# Shaping a nanobody against a VOC domain-containing protein

A valine on a short helix stands out on the target, a VOC domain-containing protein, offering a nonpolar knob beside strands rich in acidic residues.

Target sequence: MTSRFTELTIDCHDPERLAAFWCQVLDFKVIDRSEGKVEIGSWVPTVEDVRARQMPPTLLFVQVPEGKTVKNRLHLDVSPIDGSTEDEVTRLLGLGATKTDVGQGSDRNWVVMADPEGNEFDVLRTLAPQT

Starting nanobody: EVQLVESGGGLVQPGGSLRLSCAASGGNIDIRIMGWFRQAPGKEREFVAAIDWKDGSTAYADSVKGRFTISADNSKNTAYLQMNSLKPEDTAVYYCAKISGSHPSDWGQGTLVTVSS

The two are predicted to dock like this:
Amino acid sequence: MTSRFTELTIDCHDPERLAAFWCQVLDFKVIDRSEGKVEIGSWVPTVEDVRARQMPPTLLFVQVPEGKTVKNRLHLDVSPIDGSTEDEVTRLLGLGATKTDVGQGSDRNWVVMADPEGNEFDVLRTLAPQT
Amino acid sequence: EVQLVESGGGLVQPGGSLRLSCAASGGNIDIRIMGWFRQAPGKEREFVAAIDWKDGSTAYADSVKGRFTISADNSKNTAYLQMNSLKPEDTAVYYCAKISGSHPSDWGQGTLVTVSS
């Protein structure tokens, strides 16, 4: 017996704003909307996906009244596919992310950022070159 | 927020037919994929059929292929399950569900189908 990692839920104040940001970060699409919820994924759902045992997970943004008061204990890590980490950081700043200092020091191999609602995430080094 | 209501269940003899309906309502109805599931007494809920309301594509469980047909009427926000050549093993509560991504997110209350001689 096993489970599928179906979706990661991100509580937020403005699901449409956060979904739009993360679609541009990840090249994802909005795949579902309901009241107070926006779901994004790397793929367009098909009828066969209903039966799939394993699928790439989606992100679900859910409107909640609570604000963020402390550092998140879970965060996304993203890898630039082909530009440098610095190029990606510059792009993400232009999309509304900020650089953040949560005590990580200055000599790390990754850059800590926050999304437009302050959720921390890491920008890692670019994926390994193709052989 | 999406409300789903099934109808059309009942008692039918083996070999008979029934047509189930699933009417969707609520605020902004933005449904792409609807599915039918069923749960027999003492068993887990199982997939029956799904339809993509945008392009009309369908999928069926192997146990119902060739006997059941799923369809949709977007003007009425309603999905249908035509069940032909019914067998006693088709006896179950039938549920419709909105599919969010790759999983059911909203469920109806179910309609009972009994197939008995």

All structures and outcomes here are computed predictions, untested in the laboratory. Each round alters the best design so far, called the parent. Numbering is sequential along each chain, and residues belong to the nanobody unless assigned to the target.

## CDR3 and the acidic strands

What does Gly101Thr + Ser102Asn + His103Tyr do to CDR3? Gly101 grazes target Ile31 and Glu39, Ser102 hydrogen-bonds to target Arg4 and rests on target Met55, and His103 leans on target Thr6. The variant is expected to be a much weaker binder. It has no reliable placement, perhaps because the larger side chains crowd the loop.

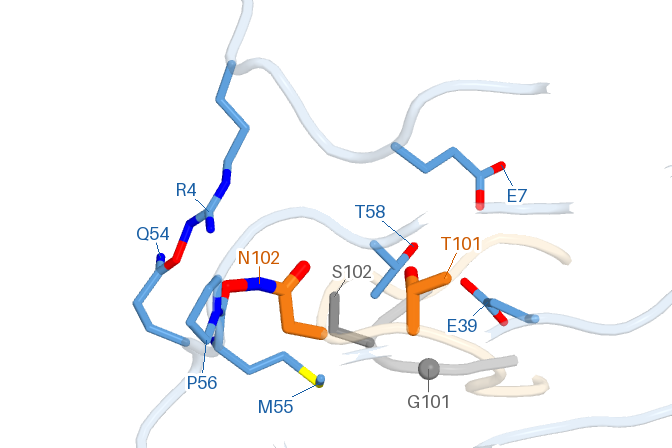
Ser102Asn and Gly101Thr near target Arg4, Glu39 and Met55, with old side chains gray, new ones orange and target residues blue. The close-ups each come from a single predicted structure, whose polar contacts are dashed; the text follows the consensus of the predictions, so the two can differ.

How does Ala59Trp + Ser100Arg fare? Ala59 in CDR2 sits against target Val47, while Ser100 hydrogen-bonds to target Asp32 and Glu39. A much weaker binder is expected, with no dependable binding geometry. Arginine complements those acids in charge, but either new side chain may be too bulky.

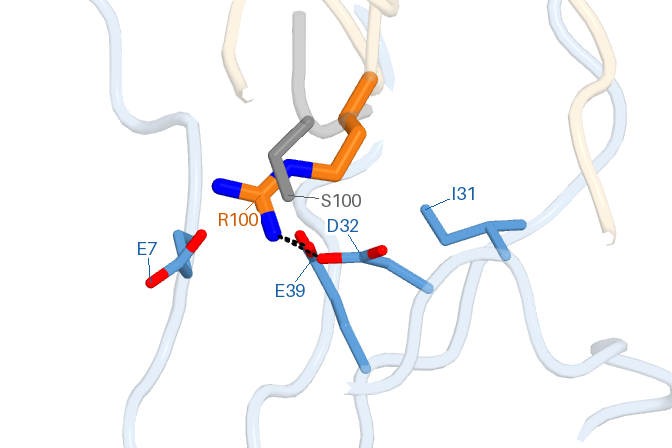
Ser100Arg beside target Glu7, Ile31, Asp32 and Glu39.

What about Ser102Thr alone, at the serine touching target Arg4 and Met55? This design is expected to bind about as well as the parent, which stays. Threonine keeps both contacts, probably helped by its hydroxyl, and also reaches target Pro45 and Asp49. Ser100 loses its bond to target Glu39, which may offset the gain.

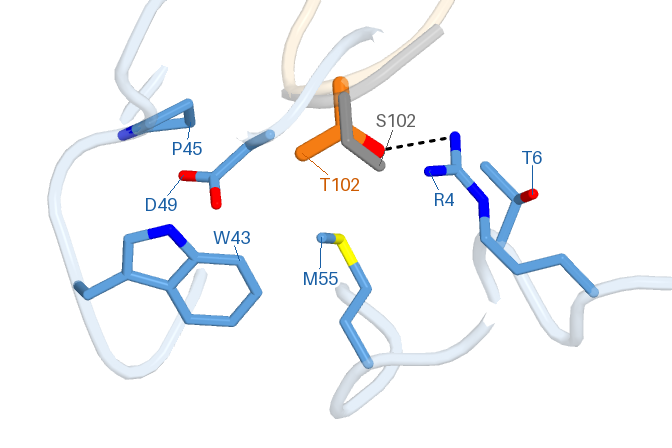
Ser102Thr among target Arg4, Pro45, Asp49 and Met55.

## CDR1, CDR2 and the target helix

What follows from Asn28Ile + Ile29Phe in CDR1? Neither original residue has a lasting contact with the target. The pair is expected to make a stronger binder and is carried forward. Ile28 now lies against target Glu35, while Phe29 finds no steady partner. The added packing may explain the gain, though neither change is tested alone.

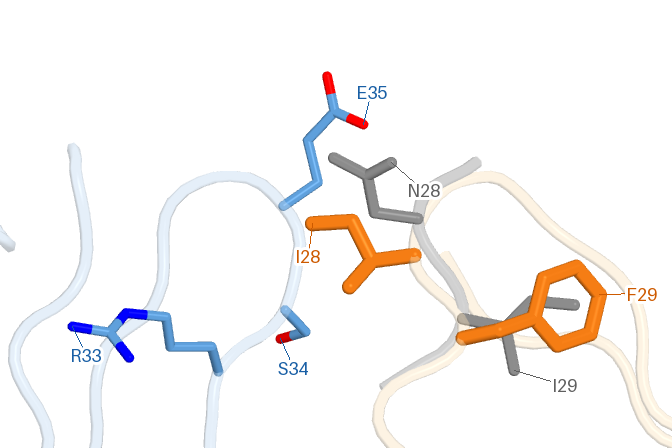
Asn28Ile + Ile29Phe near target Arg33, Ser34 and Glu35.

How does the interface respond to Ile33Asp + Ser57Leu + Ser100His? Ile33 covers target Pro45, Thr46 and Val47, Ser57 brushes that valine, and Ser100 bonds to target Asp32 and Glu39. This round is expected to give a much weaker binder, and no convincing complex emerges. A charge on the nonpolar patch is plausibly costly, but the other changes may contribute.

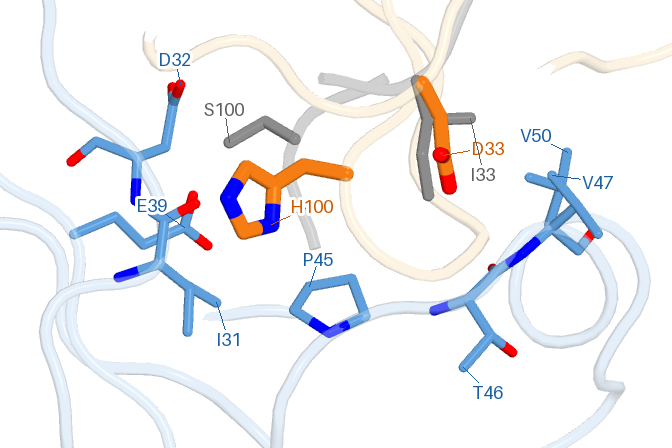
Ile33Asp and Ser100His, laid onto the parent's pose, near target Asp32, Glu39, Pro45 and Val47.

And Ala50Val + Ser57Tyr + Ser102Val? Ala50 nestles against target Val47, which Ser57 skims, while Ser102 bonds to target Arg4 and touches target Asp49. The expectation is a much weaker binder, with an uncertain position on the target. Crowding around the helix and loss of the Ser102 hydroxyl are both possible causes.

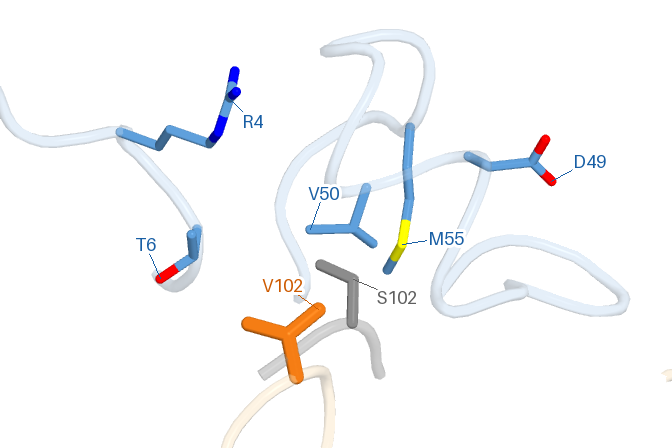
Ser102Val with target Arg4, Asp49 and Met55.

What happens with Ser57Arg + Thr58Tyr in CDR2? Both old residues lightly touch target Val47, and Thr58 also grazes target Glu48. The result is expected to be a weaker binder. Arg57 nevertheless forms a salt bridge with target Glu48, Tyr58 stays peripheral, and Gly101 gains a backbone hydrogen bond to target Glu39. These contacts do not explain the decline.

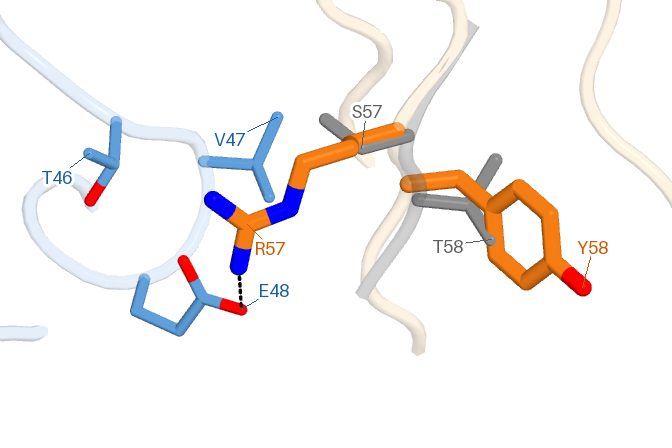
Ser57Arg + Thr58Tyr beside target Thr46, Val47 and Glu48.

## The CDR3 turn and target Glu39

Where does Ile99Ser + Ser100Lys + Gly101Ala lead? Ile99 rests on target Val50, Ser100 bonds to target Asp32 and Glu39, and Gly101 skims target Ile31, Glu39 and Pro45. The design is expected to be a much weaker binder. Ser99 bonds to target Asp32 and Lys100 forms salt bridges with target Glu7 and Glu39, but the nanobody shifts and Ser102 lets go of target Arg4 and Asp49. The new charge pairs apparently cannot repay the disruption.

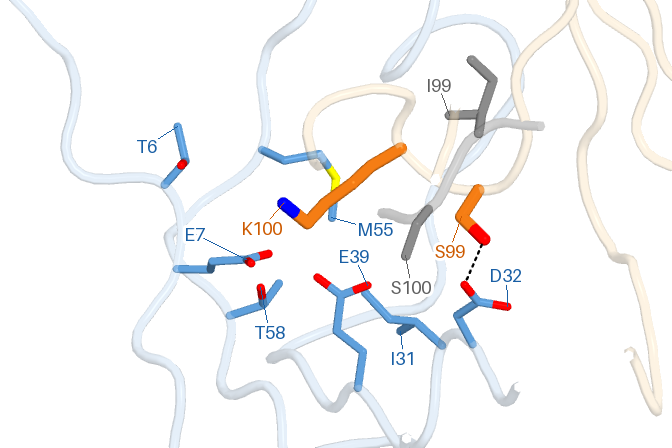
Ser100Lys and Ile99Ser near target Glu7, Asp32 and Glu39.

What does Gly101Ile do by itself? The glycine makes only glancing contact with target Ile31, Glu39 and Pro45. With isoleucine, a much weaker binder is expected, and the nanobody cannot be placed reliably. The turn probably needs glycine's small size or its backbone freedom.

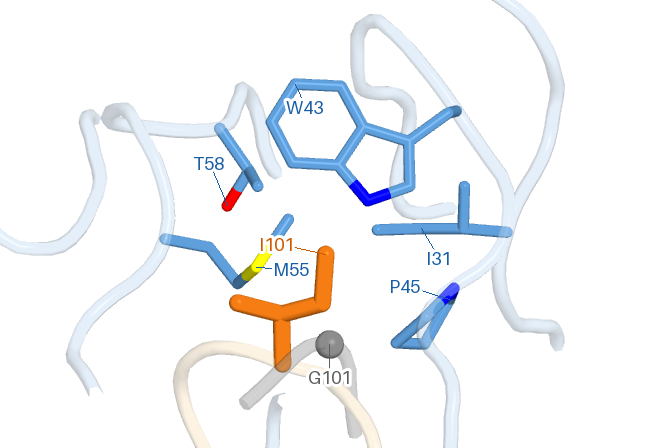
Gly101Ile among target Ile31, Trp43, Pro45 and Met55.

What comes of Ser100Gly, at the serine bonded to target Asp32 and Glu39? The variant is expected to be a stronger binder and becomes the parent. Gly100 itself hardly meets the target, but the Gly101 backbone now bonds to target Glu39, Ile33 trades target Pro45 for Val50, and Ala59 reaches target Arg51. Ser102 gives up a hydrogen bond to target Arg4 and its contact with target Asp49. A more flexible turn seems to let the interface settle differently.

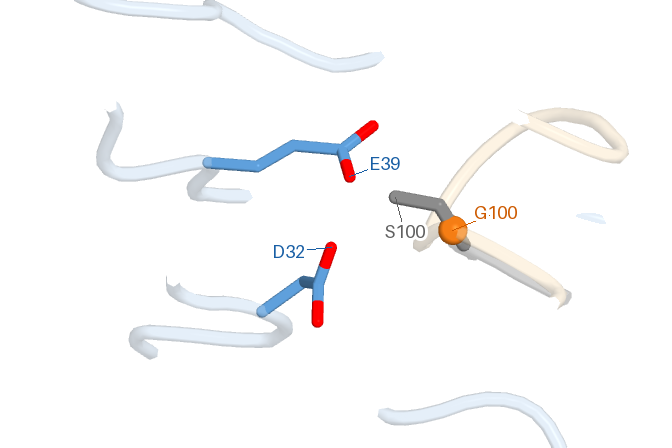
Ser100Gly next to target Asp32 and Glu39.

How does Ile33Tyr + Gly101Leu compare? Ile33 lies across target Thr46, Val47 and Val50, and Gly101 bonds through its backbone to target Glu39. This pair is expected to yield a much weaker binder, with no trustworthy bound arrangement. Leucine may obstruct the turn as isoleucine appears to, and tyrosine may also fit poorly.

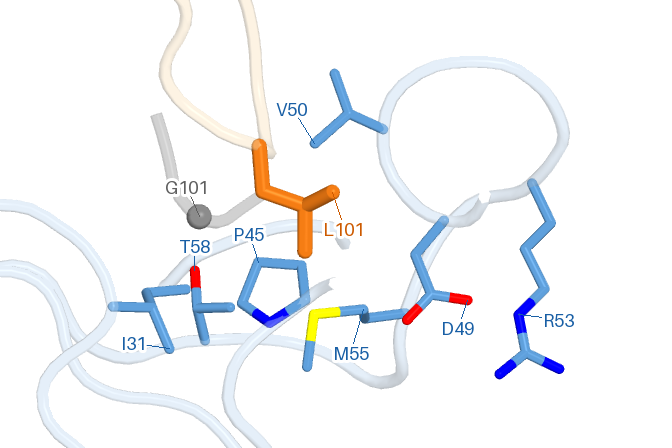
Gly101Leu amid target Ile31, Pro45, Val50 and Met55.

## The rim and the far side of CDR3

What is the effect of Arg32Ser + Asp52Gly + Thr58Gln? Arg32 brushes target Val44 and Pro45, and the other two just reach target Val47. Together the changes are expected to make a weaker binder. All three new residues also touch only lightly, so the contacts offer no clear explanation.

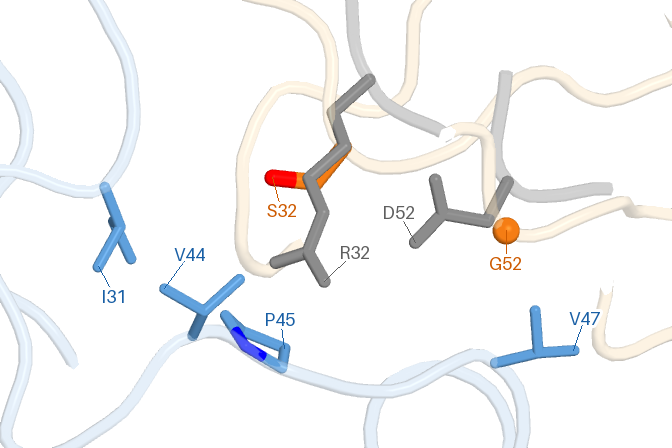
Arg32Ser and Asp52Gly near target Val44, Pro45 and Val47.

How does Asp30Ile + Ser57Met + Ser102Asn play out? Asp30 grazes target Asp32 and Arg33, and Ser57 skims target Val47. In this parent, Ser102 sits against target Thr6 and Thr58 and hydrogen-bonds to target Glu7, Glu39 and Thr58. A much weaker binder is expected. Asn102 leaves that network for target Arg4 and Trp43, while Ile30 and Met57 make little or no contact. The lost network is the likeliest cause, although the round does not isolate it.

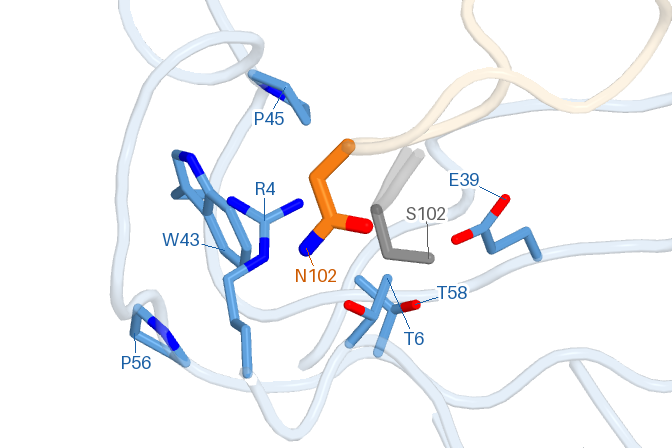
Ser102Asn with target Arg4, Glu39, Trp43 and Thr58.

What about Asp30Glu + Asp52Asn + His103Lys? Asp30 lies at the edge of target Asp32 and Arg33, Asp52 brushes target Val47, and His103 rests on target Thr6. This combination is expected to be a stronger binder, and all three changes are kept. Lys103 retains the threonine contact and adds a salt bridge to target Glu7, while Glu30 has no steady partner and Asn52 remains marginal. The salt bridge is a plausible reason, but the credit cannot be divided.

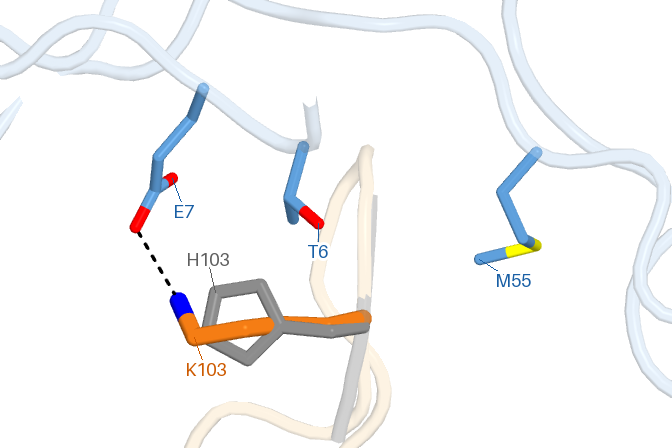
His103Lys beside target Thr6, Glu7 and Met55.

What does Phe29Ile + Gly101Ala + Lys103His bring? Phe29 grazes target Arg33 and Ser34, Gly101 bonds to target Glu39, and Lys103 engages target Thr6 and Glu7. The variant is expected to be a much weaker binder. Ala101 keeps the backbone bond and presses on target Ile31 and Glu39, but Ile29 has no stable contact, His103 lacks the salt bridge, and Ser102 loses target Thr58 and its backbone bond to target Glu39. Both the missing charge and a displaced turn may matter.

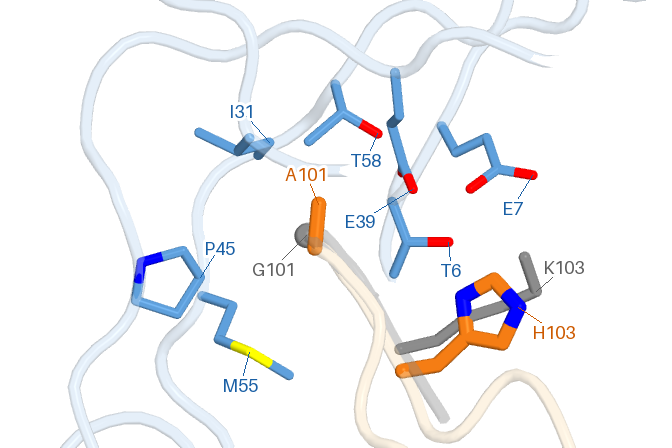
Gly101Ala and Lys103His near target Glu7, Ile31 and Glu39.

What happens with Ser102Gly alone? The serine touches target Thr6 and hydrogen-bonds to target Glu7, Glu39 and Thr58. Its replacement is expected to leave a much weaker binder. Gly102 merely brushes target Met55, and Arg32 loses a hydrogen bond that the parent makes to the backbone of target Pro45. The small hydroxyl side chain probably anchors the loop, consistent with the earlier tolerance of threonine.

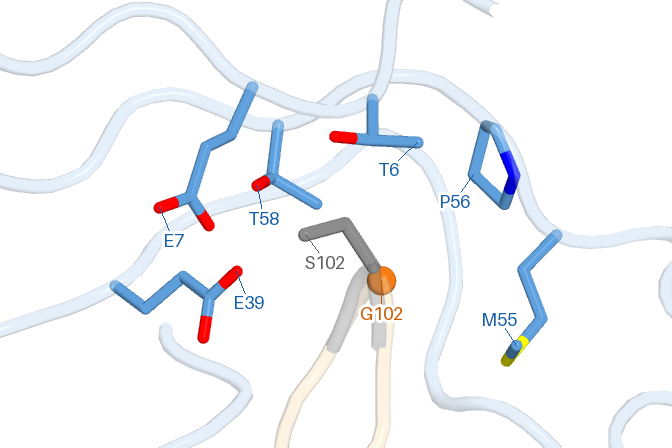
Ser102Gly among target Thr6, Glu7, Glu39 and Thr58.

## The whole interface

The best design carries Asn28Ile + Ile29Phe + Asp30Glu + Asp52Asn + Ser100Gly + His103Lys. It is expected to be a much stronger binder than the starting nanobody, with moderate confidence in its modelled interface.

Final sequence: EVQLVESGGGLVQPGGSLRLSCAASGGIFEIRIMGWFRQAPGKEREFVAAINWKDGSTAYADSVKGRFTISADNSKNTAYLQMNSLKPEDTAVYYCAKIGGSKPSDWGQGTLVTVSS

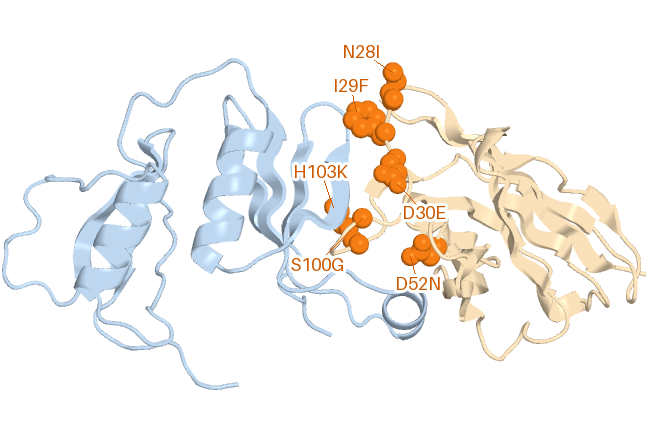
The final complex, with the target pale blue, the nanobody pale orange and side chains that differ from the start as orange spheres.

What does this target want from a binder? Around its helix, the predictions favor close nonpolar packing. Ile33, Ala50 and Ala59 surround target Val47, while Phe47 and Ile99 meet target Val50 and Arg32 holds target Val44 and Pro45 nearby. Added bulk or charge at positions 33, 50 and 59 appears only in designs predicted to be weaker, though always alongside other changes. Hydrophobic residues at 28 and 29 are favored as a pair.

On the acidic strands, the predictions favor a compact CDR3 turn flanked by positive charges. Lys98 pairs with target Asp32 and Lys103 with target Glu7. Between them, glycines at 100 and 101 appear to let the backbone reach target Glu39, and position 102 needs a small hydroxyl side chain. The predictions argue against large residues at 100, any side chain at 101 and removal of the hydroxyl at 102, and against assuming that an extra salt bridge is enough to improve a design.